# Minibinder variants against a NIPSNAP domain-containing protein

The target was a NIPSNAP domain-containing protein from Pseudomonadota.

Target sequence: MLPMCARIRLKPGSLPRVREWAAHLREHRAEALRTLAAEGVSIESVFLDSSADGDFLVYYMRAASEAQARQAAQASTAAIDDYHRAFKRDTWAQLTRLELLVDLQCEAGPSPQGDAGPADTARARTDG

Starting binder, the first template: SYPGKTPQEVADIFFEEMKEASEKGEKADLQKTENEYYDLIKNAKSDEERERYERELDIFQFVWYVFGGFH

Predicted structure:
């Protein structure tokens, strides 16, 4: 799974719409998750960072294939995807890629095999 | 292509282009742009030129992924 992190400068006055957008995603969680699954995106976390230089969103994502995600998103006709496109169009002022310096994951890569499992519970049966 | 521009300046150009298409209700042909970059890379006349096209394509794909996706 490839990580990506982006910093999004928001247009001034966008915070109420950002909070409403976040609430909308929580209310429509099942539809949002179906869209992420269709894109092959396994993790999406969005953080608000307010500072003296402005308000920003920080997107952290992991996907199996960014090419798959781009193609699936471009082909989508789902109403929630239209909602997201309007939100981004109206509130985003600039995108910046953040530089990945290190990527550590305890299961060492996208597809652990063989002996790489939790020690306590995944392979043991108590009382059996 | 954008010789002499910083990575952020190139990202800004692609972002504004995609945002303009969205505002007009047009479905930008992002695959066409990606394919044009593959042709530029294949036909590059120097390592410097090829590396510039590769960097620009990488930035284009980043902007497409973040702006054009569900997020």
């Amino acid at each position: 799974m490839l990580p990506m992190c982006a910093r999004i400068r928001l247009k001034p006055g966008s915070l109420p719409r950002v909070r409403e957008w976040a609430a909308h995603l929580r209310e429509h969680r099942a539809e949002a998750l179906r869209t992420l699954a269709a894109e092959g995106v396994s993790i999406e976390s969005v953080f608000l960072d307010s500072s003296a230089d402005g308000d920003f969103l920080v997107y952290y994502m992991r996907a199996a294939s960014e090419a798959q995600a781009r193609q699936a998103a471009q082909a989508s006709t789902a109403a929630i995807d239209d909602y997201h496109r309007a939100f981004k169009r109206d509130t985003w002022a600039q995108l910046t890629r953040l530089e990945l310096l290190v990527d550590l994951q305890c299961e060492a890569g996208p597809s652990p095999q063989g002996d790489a499992g939790p020690a306590d519970t995944a392979r043991a049966r108590t009382d059996g | 292509s954008y010789p002499g521009k910083t990575p952020q300046e190139v990202a800004d150009i692609f972002f504004e282009e995609m945002k303009e298409a969205s505002e007009k209700g047009e479905k930008a042909d992002l695959q066409k742009t990606e394919n044009e970059y593959y042709d530029l890379i294949k036909n590059a006349k120097s390592d410097e030129e090829r590396e510039r096209y590769e960097r620009e394509l990488d930035i284009f794909q980043f902007v497409w992924y973040v702006f054009g996706g569900f997020h």

All structures and shifts in binding described here were computed, and none was measured experimentally.

## The target's strands and the end of binder helix 3

The first mutant, D12→Y/V66→L, was predicted to bind far more weakly than the template, which was kept. In binder helix 1, D12 had hydrogen-bonded to target Q94. Tyrosine lost that bond, and nearby binder Q8 let go of target L95 and T96. In helix 3, L66 stayed against target A6, W92 and L95 but exchanged M4 for Y59. The loosened helix 1 was a plausible cause, though the leucine may have contributed.

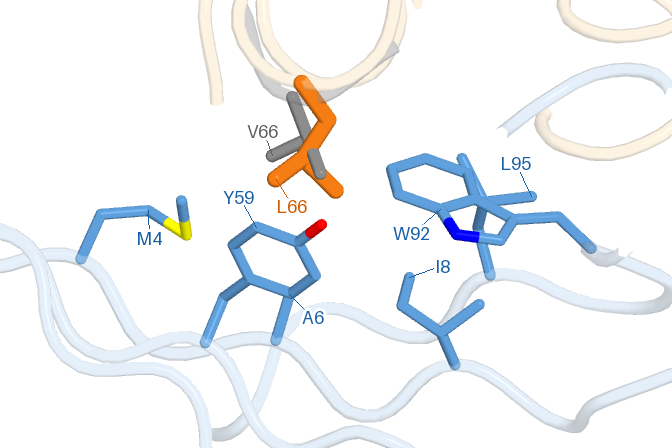
V66→L among target M4, A6, Y59, W92 and L95, with the old side chain in gray, the new one in orange and target residues in blue. Here and below, any dashes link polar atoms that lie close in one sampled model; the text follows the consensus of the predictions, so the two can differ.

E34→P/G68→Y gave a predicted gain and became the template. Binder G68, late in helix 3, had only grazed target A73, whereas tyrosine lay against R85, and binder Y65 gained a hydrogen bond to target E39. Proline in helix 2 removed a salt bridge to target R70. An aromatic ring suits the flat face of an arginine, but the two changes were not tested separately.

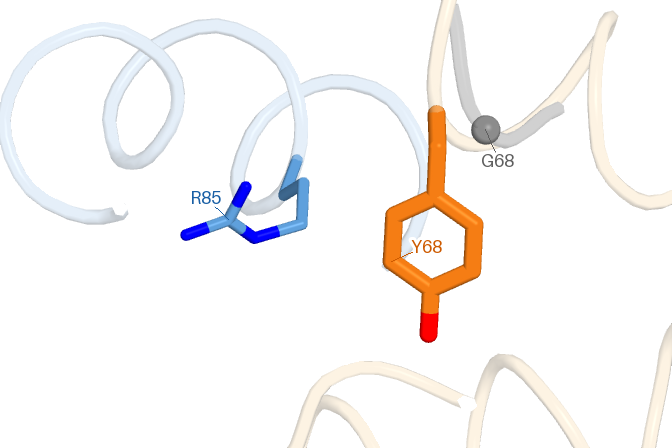
G68→Y beside target R85.

## The binder's tail and the hydrophobic face of helix 3

G69→N/H71→F brought a large predicted loss against the new template. There, the binder's terminal H71 sat in a pocket of target L25, A32, T35, L36, E44 and H84, hydrogen-bonding to E44 through its side chain and to W21, E44 and H84 through its backbone. Phenylalanine kept none of those bonds, N69 made only glancing contact, and the binder shifted. A ring without polar atoms probably suited this partly polar pocket poorly.

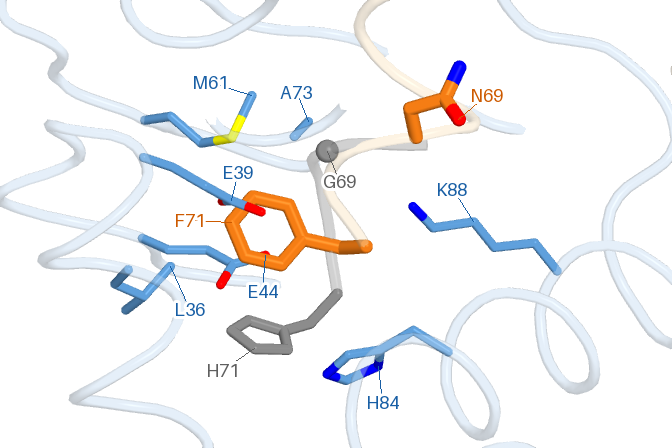
G69→N/H71→F with target L36, E39, E44, M61, H84 and K88.

V66→F/H71→L was predicted to bind more weakly. F66 reached target M4, A6, Y59 and M61 but left W92. L71 touched target L36 and E44 without the histidine's hydrogen bonds. The broader hydrophobic contact from helix 3 apparently did not make up for a looser tail.

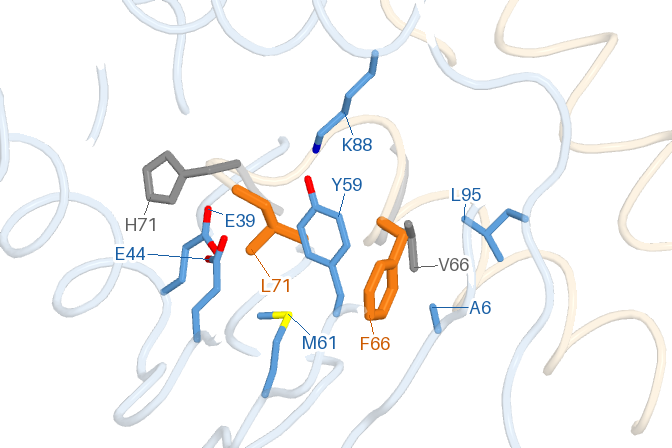
V66→F/H71→L with target A6, E44, Y59, M61 and L95.

S22→R/F62→K was predicted to be very harmful. In the template, S22 of helix 1 hydrogen-bonded to target R89, and F62 of helix 3 covered target M4, A6, L95 and R97. The mutant could not be placed reliably, so its contacts were unknown. Lysine on a largely hydrophobic patch, or arginine facing another arginine, could each have been costly.

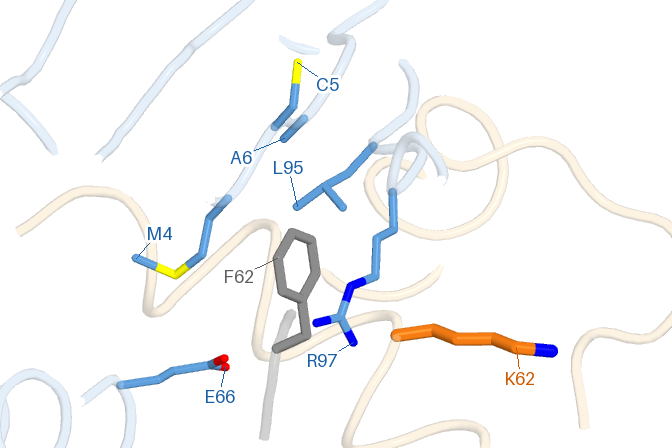
F62→K laid onto the template's pose, near target M4, A6, L95 and R97.

For D12→A/Y65→F, the prediction was much weaker binding. Alanine gave up the hydrogen bond to target Q94, and binder Q8 again lost its bonds to target L95 and T96. F65 in helix 3 still rested against target M4 and A69 but had no hydroxyl to offer E39. Polar contacts thus disappeared at separate sites, and either could have mattered.

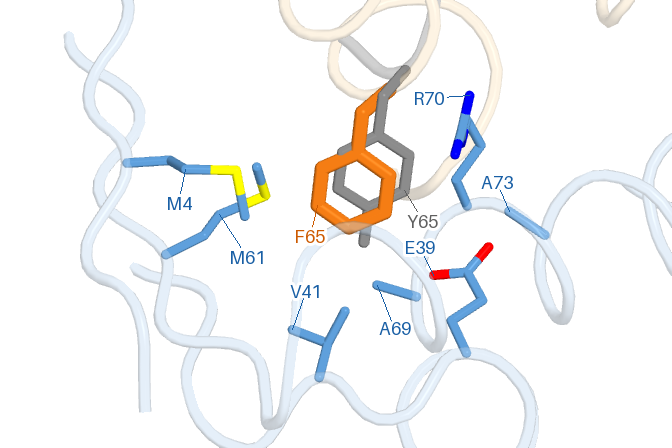
Y65→F among target M4, E39, V41, A69, R70 and A73.

S22→Y/H71→Y produced a large predicted loss. No dependable binding arrangement emerged. The changes replaced both the serine that bonded to target R89 and the histidine that bonded to target E44. Tyrosine may have been too long for the tail's pocket, but there were no reliable contacts to confirm this.

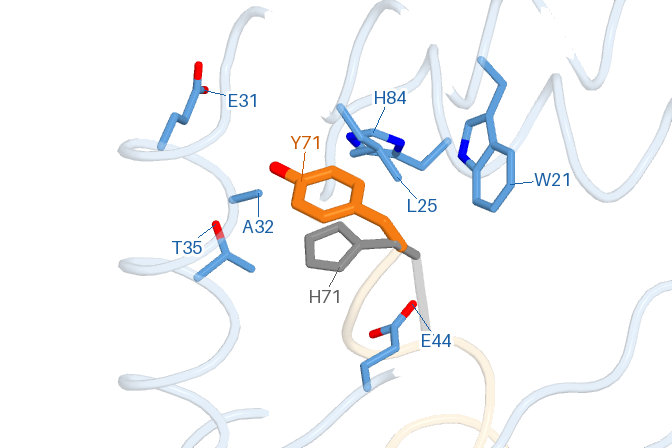
H71→Y with target W21, L25, T35, E44 and H84.

F70→P/H71→P was predicted to bind far more weakly. The binder adopted a different pose, in which P70 retained target M61 but not Y59, and P71 touched L25, T35 and H84 without the histidine's hydrogen bonds. Consecutive prolines restrict a backbone severely and probably kept the tail from taking its earlier shape.

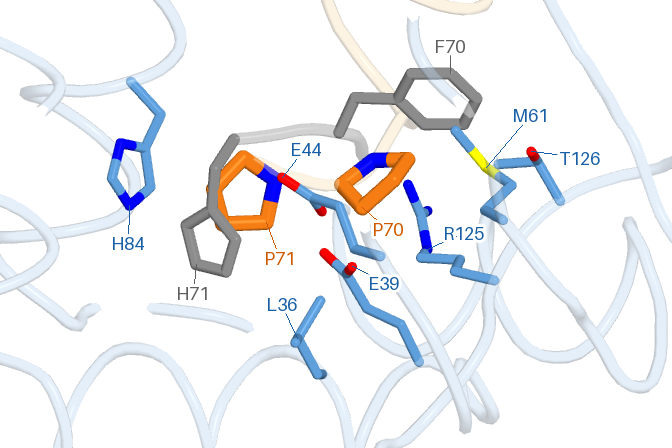
F70→P/H71→P with target L36, E39, E44, M61 and H84.

With F70→V/H71→F, the predicted loss was again large. The template's F70 had leaned on target Y59 and M61, but the mutant's position on the target was too uncertain to interpret. Since H71→F had appeared in another heavy loss, suspicion fell on it more than on the valine.

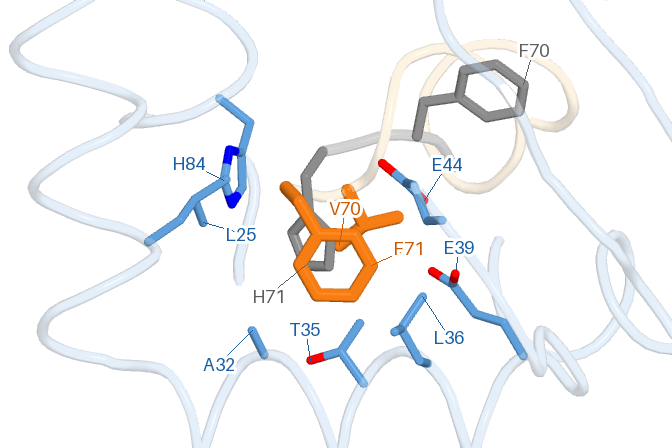
F70→V/H71→F near target L25, T35, L36, E44 and H84.

P34→E/F70→A was predicted to bind more tightly and became the template, carrying Y68 along. The restored glutamate in helix 2 re-formed its salt bridge with target R70. Alanine lost target M61 but kept the contact with Y59 and the backbone hydrogen bond to K88. Elsewhere, binder K19 gained a bond to the backbone of target W92, while binder S22 lost its bond to target R89. A ring at position 70 seemed dispensable, although the gain could not be assigned to either change alone.

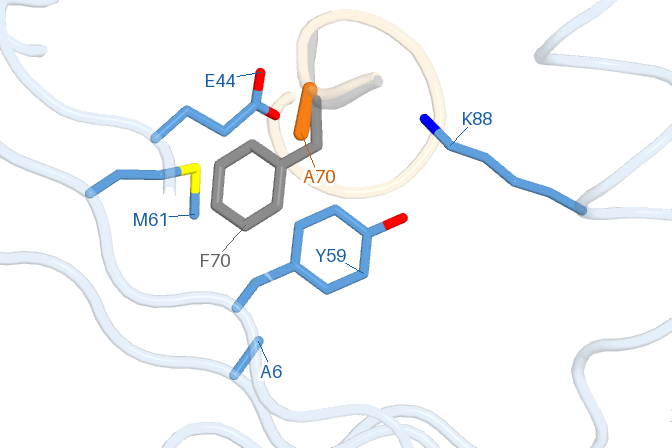
F70→A with target A6, E44, Y59, M61 and K88.

D12→T/H71→I was predicted to be harmful relative to this template. Threonine did not hold target Q94, and binder Q8 lost its hydrogen bond to target T96. Isoleucine settled among target W21, L25, V46 and H84 and made backbone bonds to E44 and Y59. It could occupy the pocket, but its hydrocarbon side chain could not replace the histidine's bond to E44.

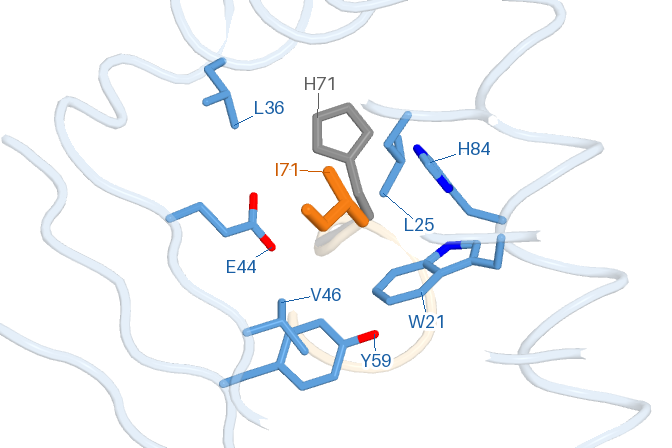
H71→I among target W21, L25, E44, V46, Y59 and H84.

## The aromatic residues late in helix 3

Y65→R/Y68→F left predicted binding about the same, and the template stayed. R65 kept target M4, lost the hydrogen bond to E39 and came close to the like-charged R70. New interactions may have compensated: binder K27 formed a salt bridge with target E39, and binder Q31 bonded to target R70. Y68 only brushed the target in this template, and phenylalanine did likewise.

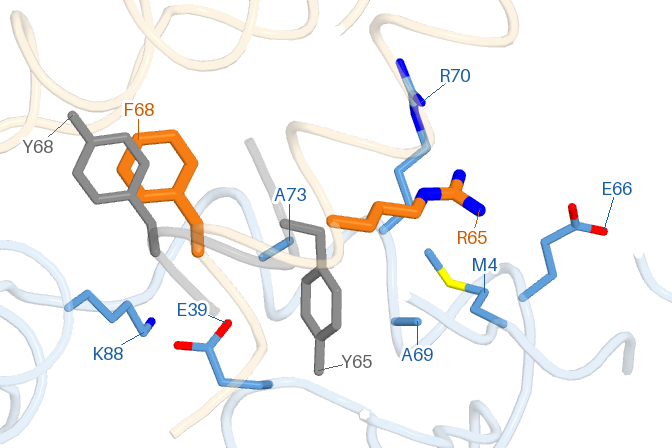
Y65→R/Y68→F with target M4, E39, A69, R70 and K88.

Y65→F/F67→Y was predicted to be harmless but offered no advantage and was not adopted. F65 lost the bond to target E39 while extending to M61 and A73. Y67 met target K88 and W92 just as phenylalanine had. The tolerance of F65 here suggested that D12→A had driven the loss in D12→A/Y65→F, though the templates differed.

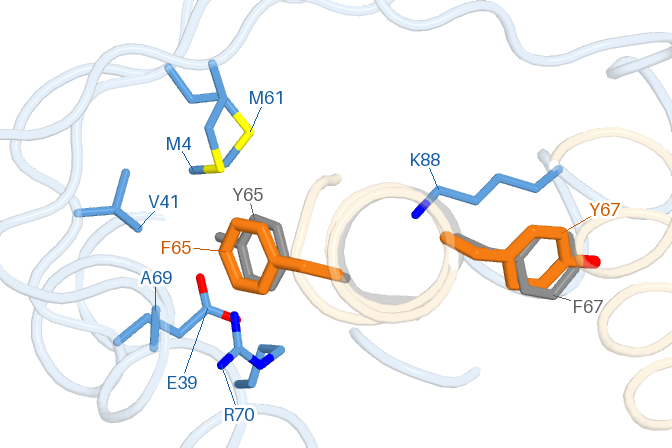
Y65→F/F67→Y with target M4, E39, M61, A69, R70 and K88.

E26→D/F67→Y made no appreciable difference to predicted binding. Binder E26, in a loop, had barely reached target R85, and the shorter aspartate had no lasting contact. Y67 again preserved the backbone bond to target K88 and the contact with W92, so its extra hydroxyl appeared to matter little.

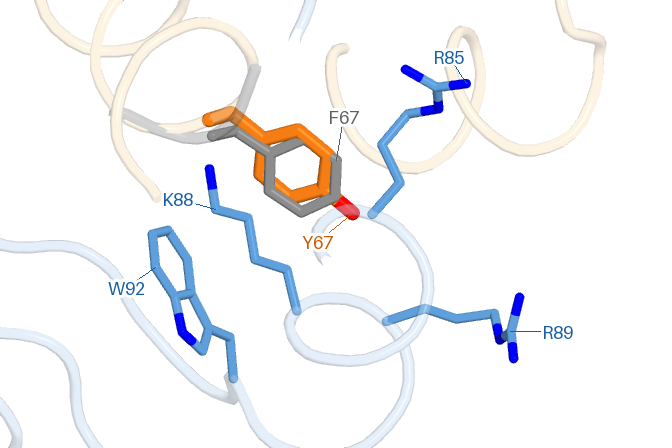
F67→Y beside target R85, K88, R89 and W92.

## Helix 1, the strand surface and the tail pocket

Q8→Y/H71→T was predicted to bind much more weakly. Binder Q8 had hydrogen-bonded to target T96 and the backbone of L95. Tyrosine merely skimmed T96, and binder D12 lost its bond to target Q94. T71 still bonded to target E44 but no longer reached A32, T35 or L36. Both a detached helix 1 and an underfilled pocket were plausible causes.

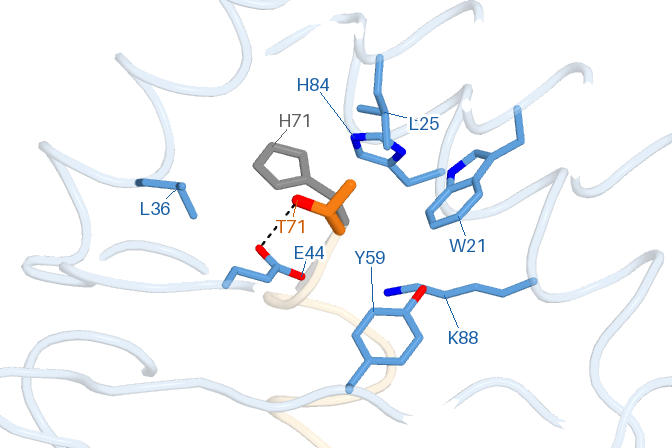
H71→T with target W21, L25, L36, E44 and H84.

E54→L/F62→M resulted in a predicted loss. Position 54 in helix 3 had no persistent target contact with either side chain. M62 kept target L95 and R97 but lost M4 and A6. The flexible methionine probably covered the strand surface less well than a broad ring, although an indirect effect of L54 remained possible.

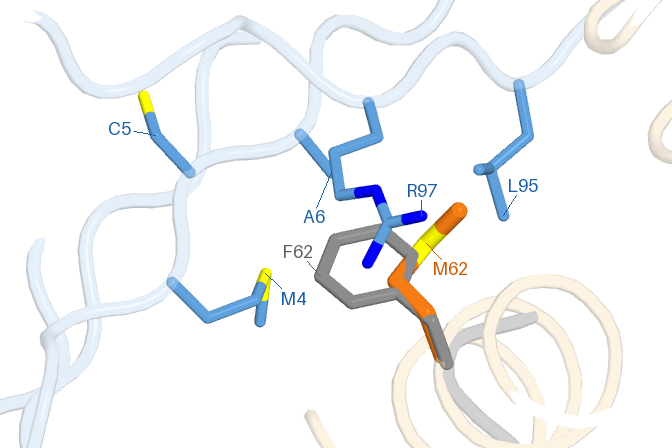
F62→M over target M4, C5, A6, L95 and R97.

E16→R/K19→E, both in helix 1, was predicted to be neutral. Position 16 went from marginal contact with target A93 to no steady contact. E19 removed a positive charge near target K11 but also lost the bond to the backbone of W92, and binder F67 drew back from target K88 and W92. These effects may have cancelled, or each may have been small.

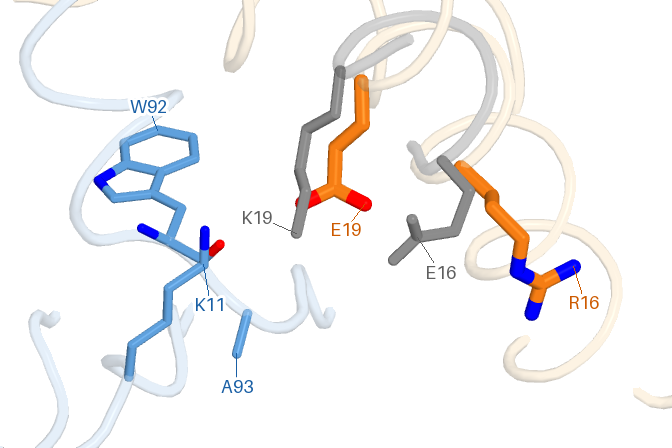
E16→R/K19→E near target K11, W92 and A93.

E51→M/A70→T was predicted to bind about as tightly as the template and was not carried forward. Position 51 in helix 3 stayed clear of the target. T70 added contact with target M61 and a side-chain hydrogen bond to K88. The contacts did not explain why these additions brought no gain.

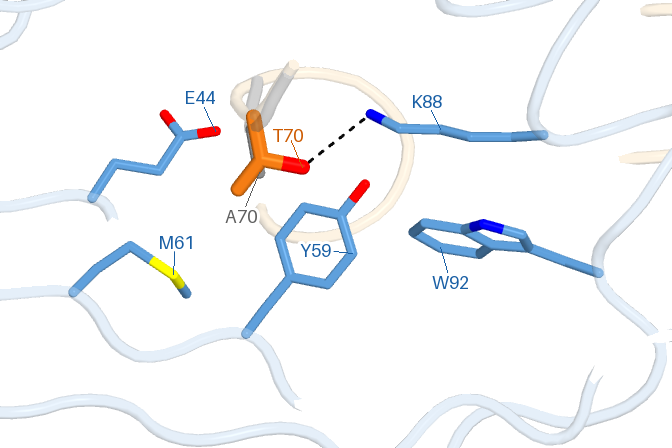
A70→T with target E44, Y59, M61, K88 and W92.

## The whole interface

The best design in the series was the template left by P34→E/F70→A. It differed from the start only by G68→Y/F70→A and was predicted to bind far more tightly, with a confidently modelled interface.

Its sequence: SYPGKTPQEVADIFFEEMKEASEKGEKADLQKTENEYYDLIKNAKSDEERERYERELDIFQFVWYVFYGAH

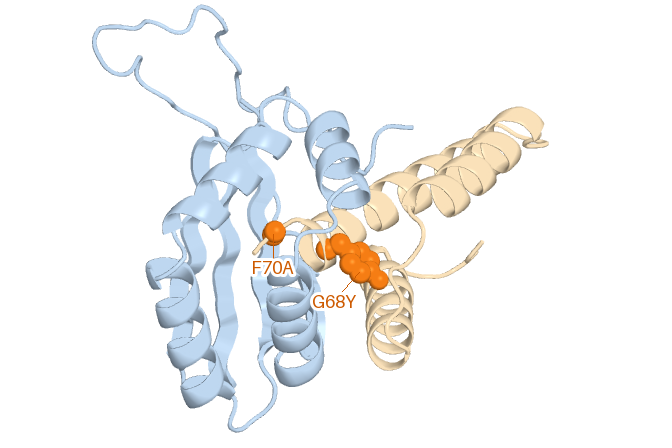
The whole final complex, with the target in pale blue, the binder in pale orange and the side chains from G68→Y/F70→A as orange spheres.

The predictions favored a hydrophobic face on binder helix 3, with an aromatic F62 and compact V63 and V66 covering target M4, A6, W92 and L95. Around it, acidic binder E34 and D58 paired with target R70 and R97, while polar binder Q8 and D12 tied helix 1 to the target strand from Q94 to T96. At the tail they favored H71, which both filled its pocket and hydrogen-bonded to target E44, preceded by a small alanine or threonine whose backbone bonded to target K88.

There was more latitude elsewhere on the binder. Positions 65, 67 and 68 accepted either phenylalanine or tyrosine, 65 also accepted arginine, and the charges at 16 and 19 could be swapped.

The predictions argued against replacing binder H71, trading the F62 ring for a charged or flexible chain, disturbing Q8 or D12, enlarging V66, or stiffening the tail with prolines. Because every mutant carried two changes, these preferences were inferences, best supported at H71, D12 and F62, where every replacement tried accompanied a predicted loss.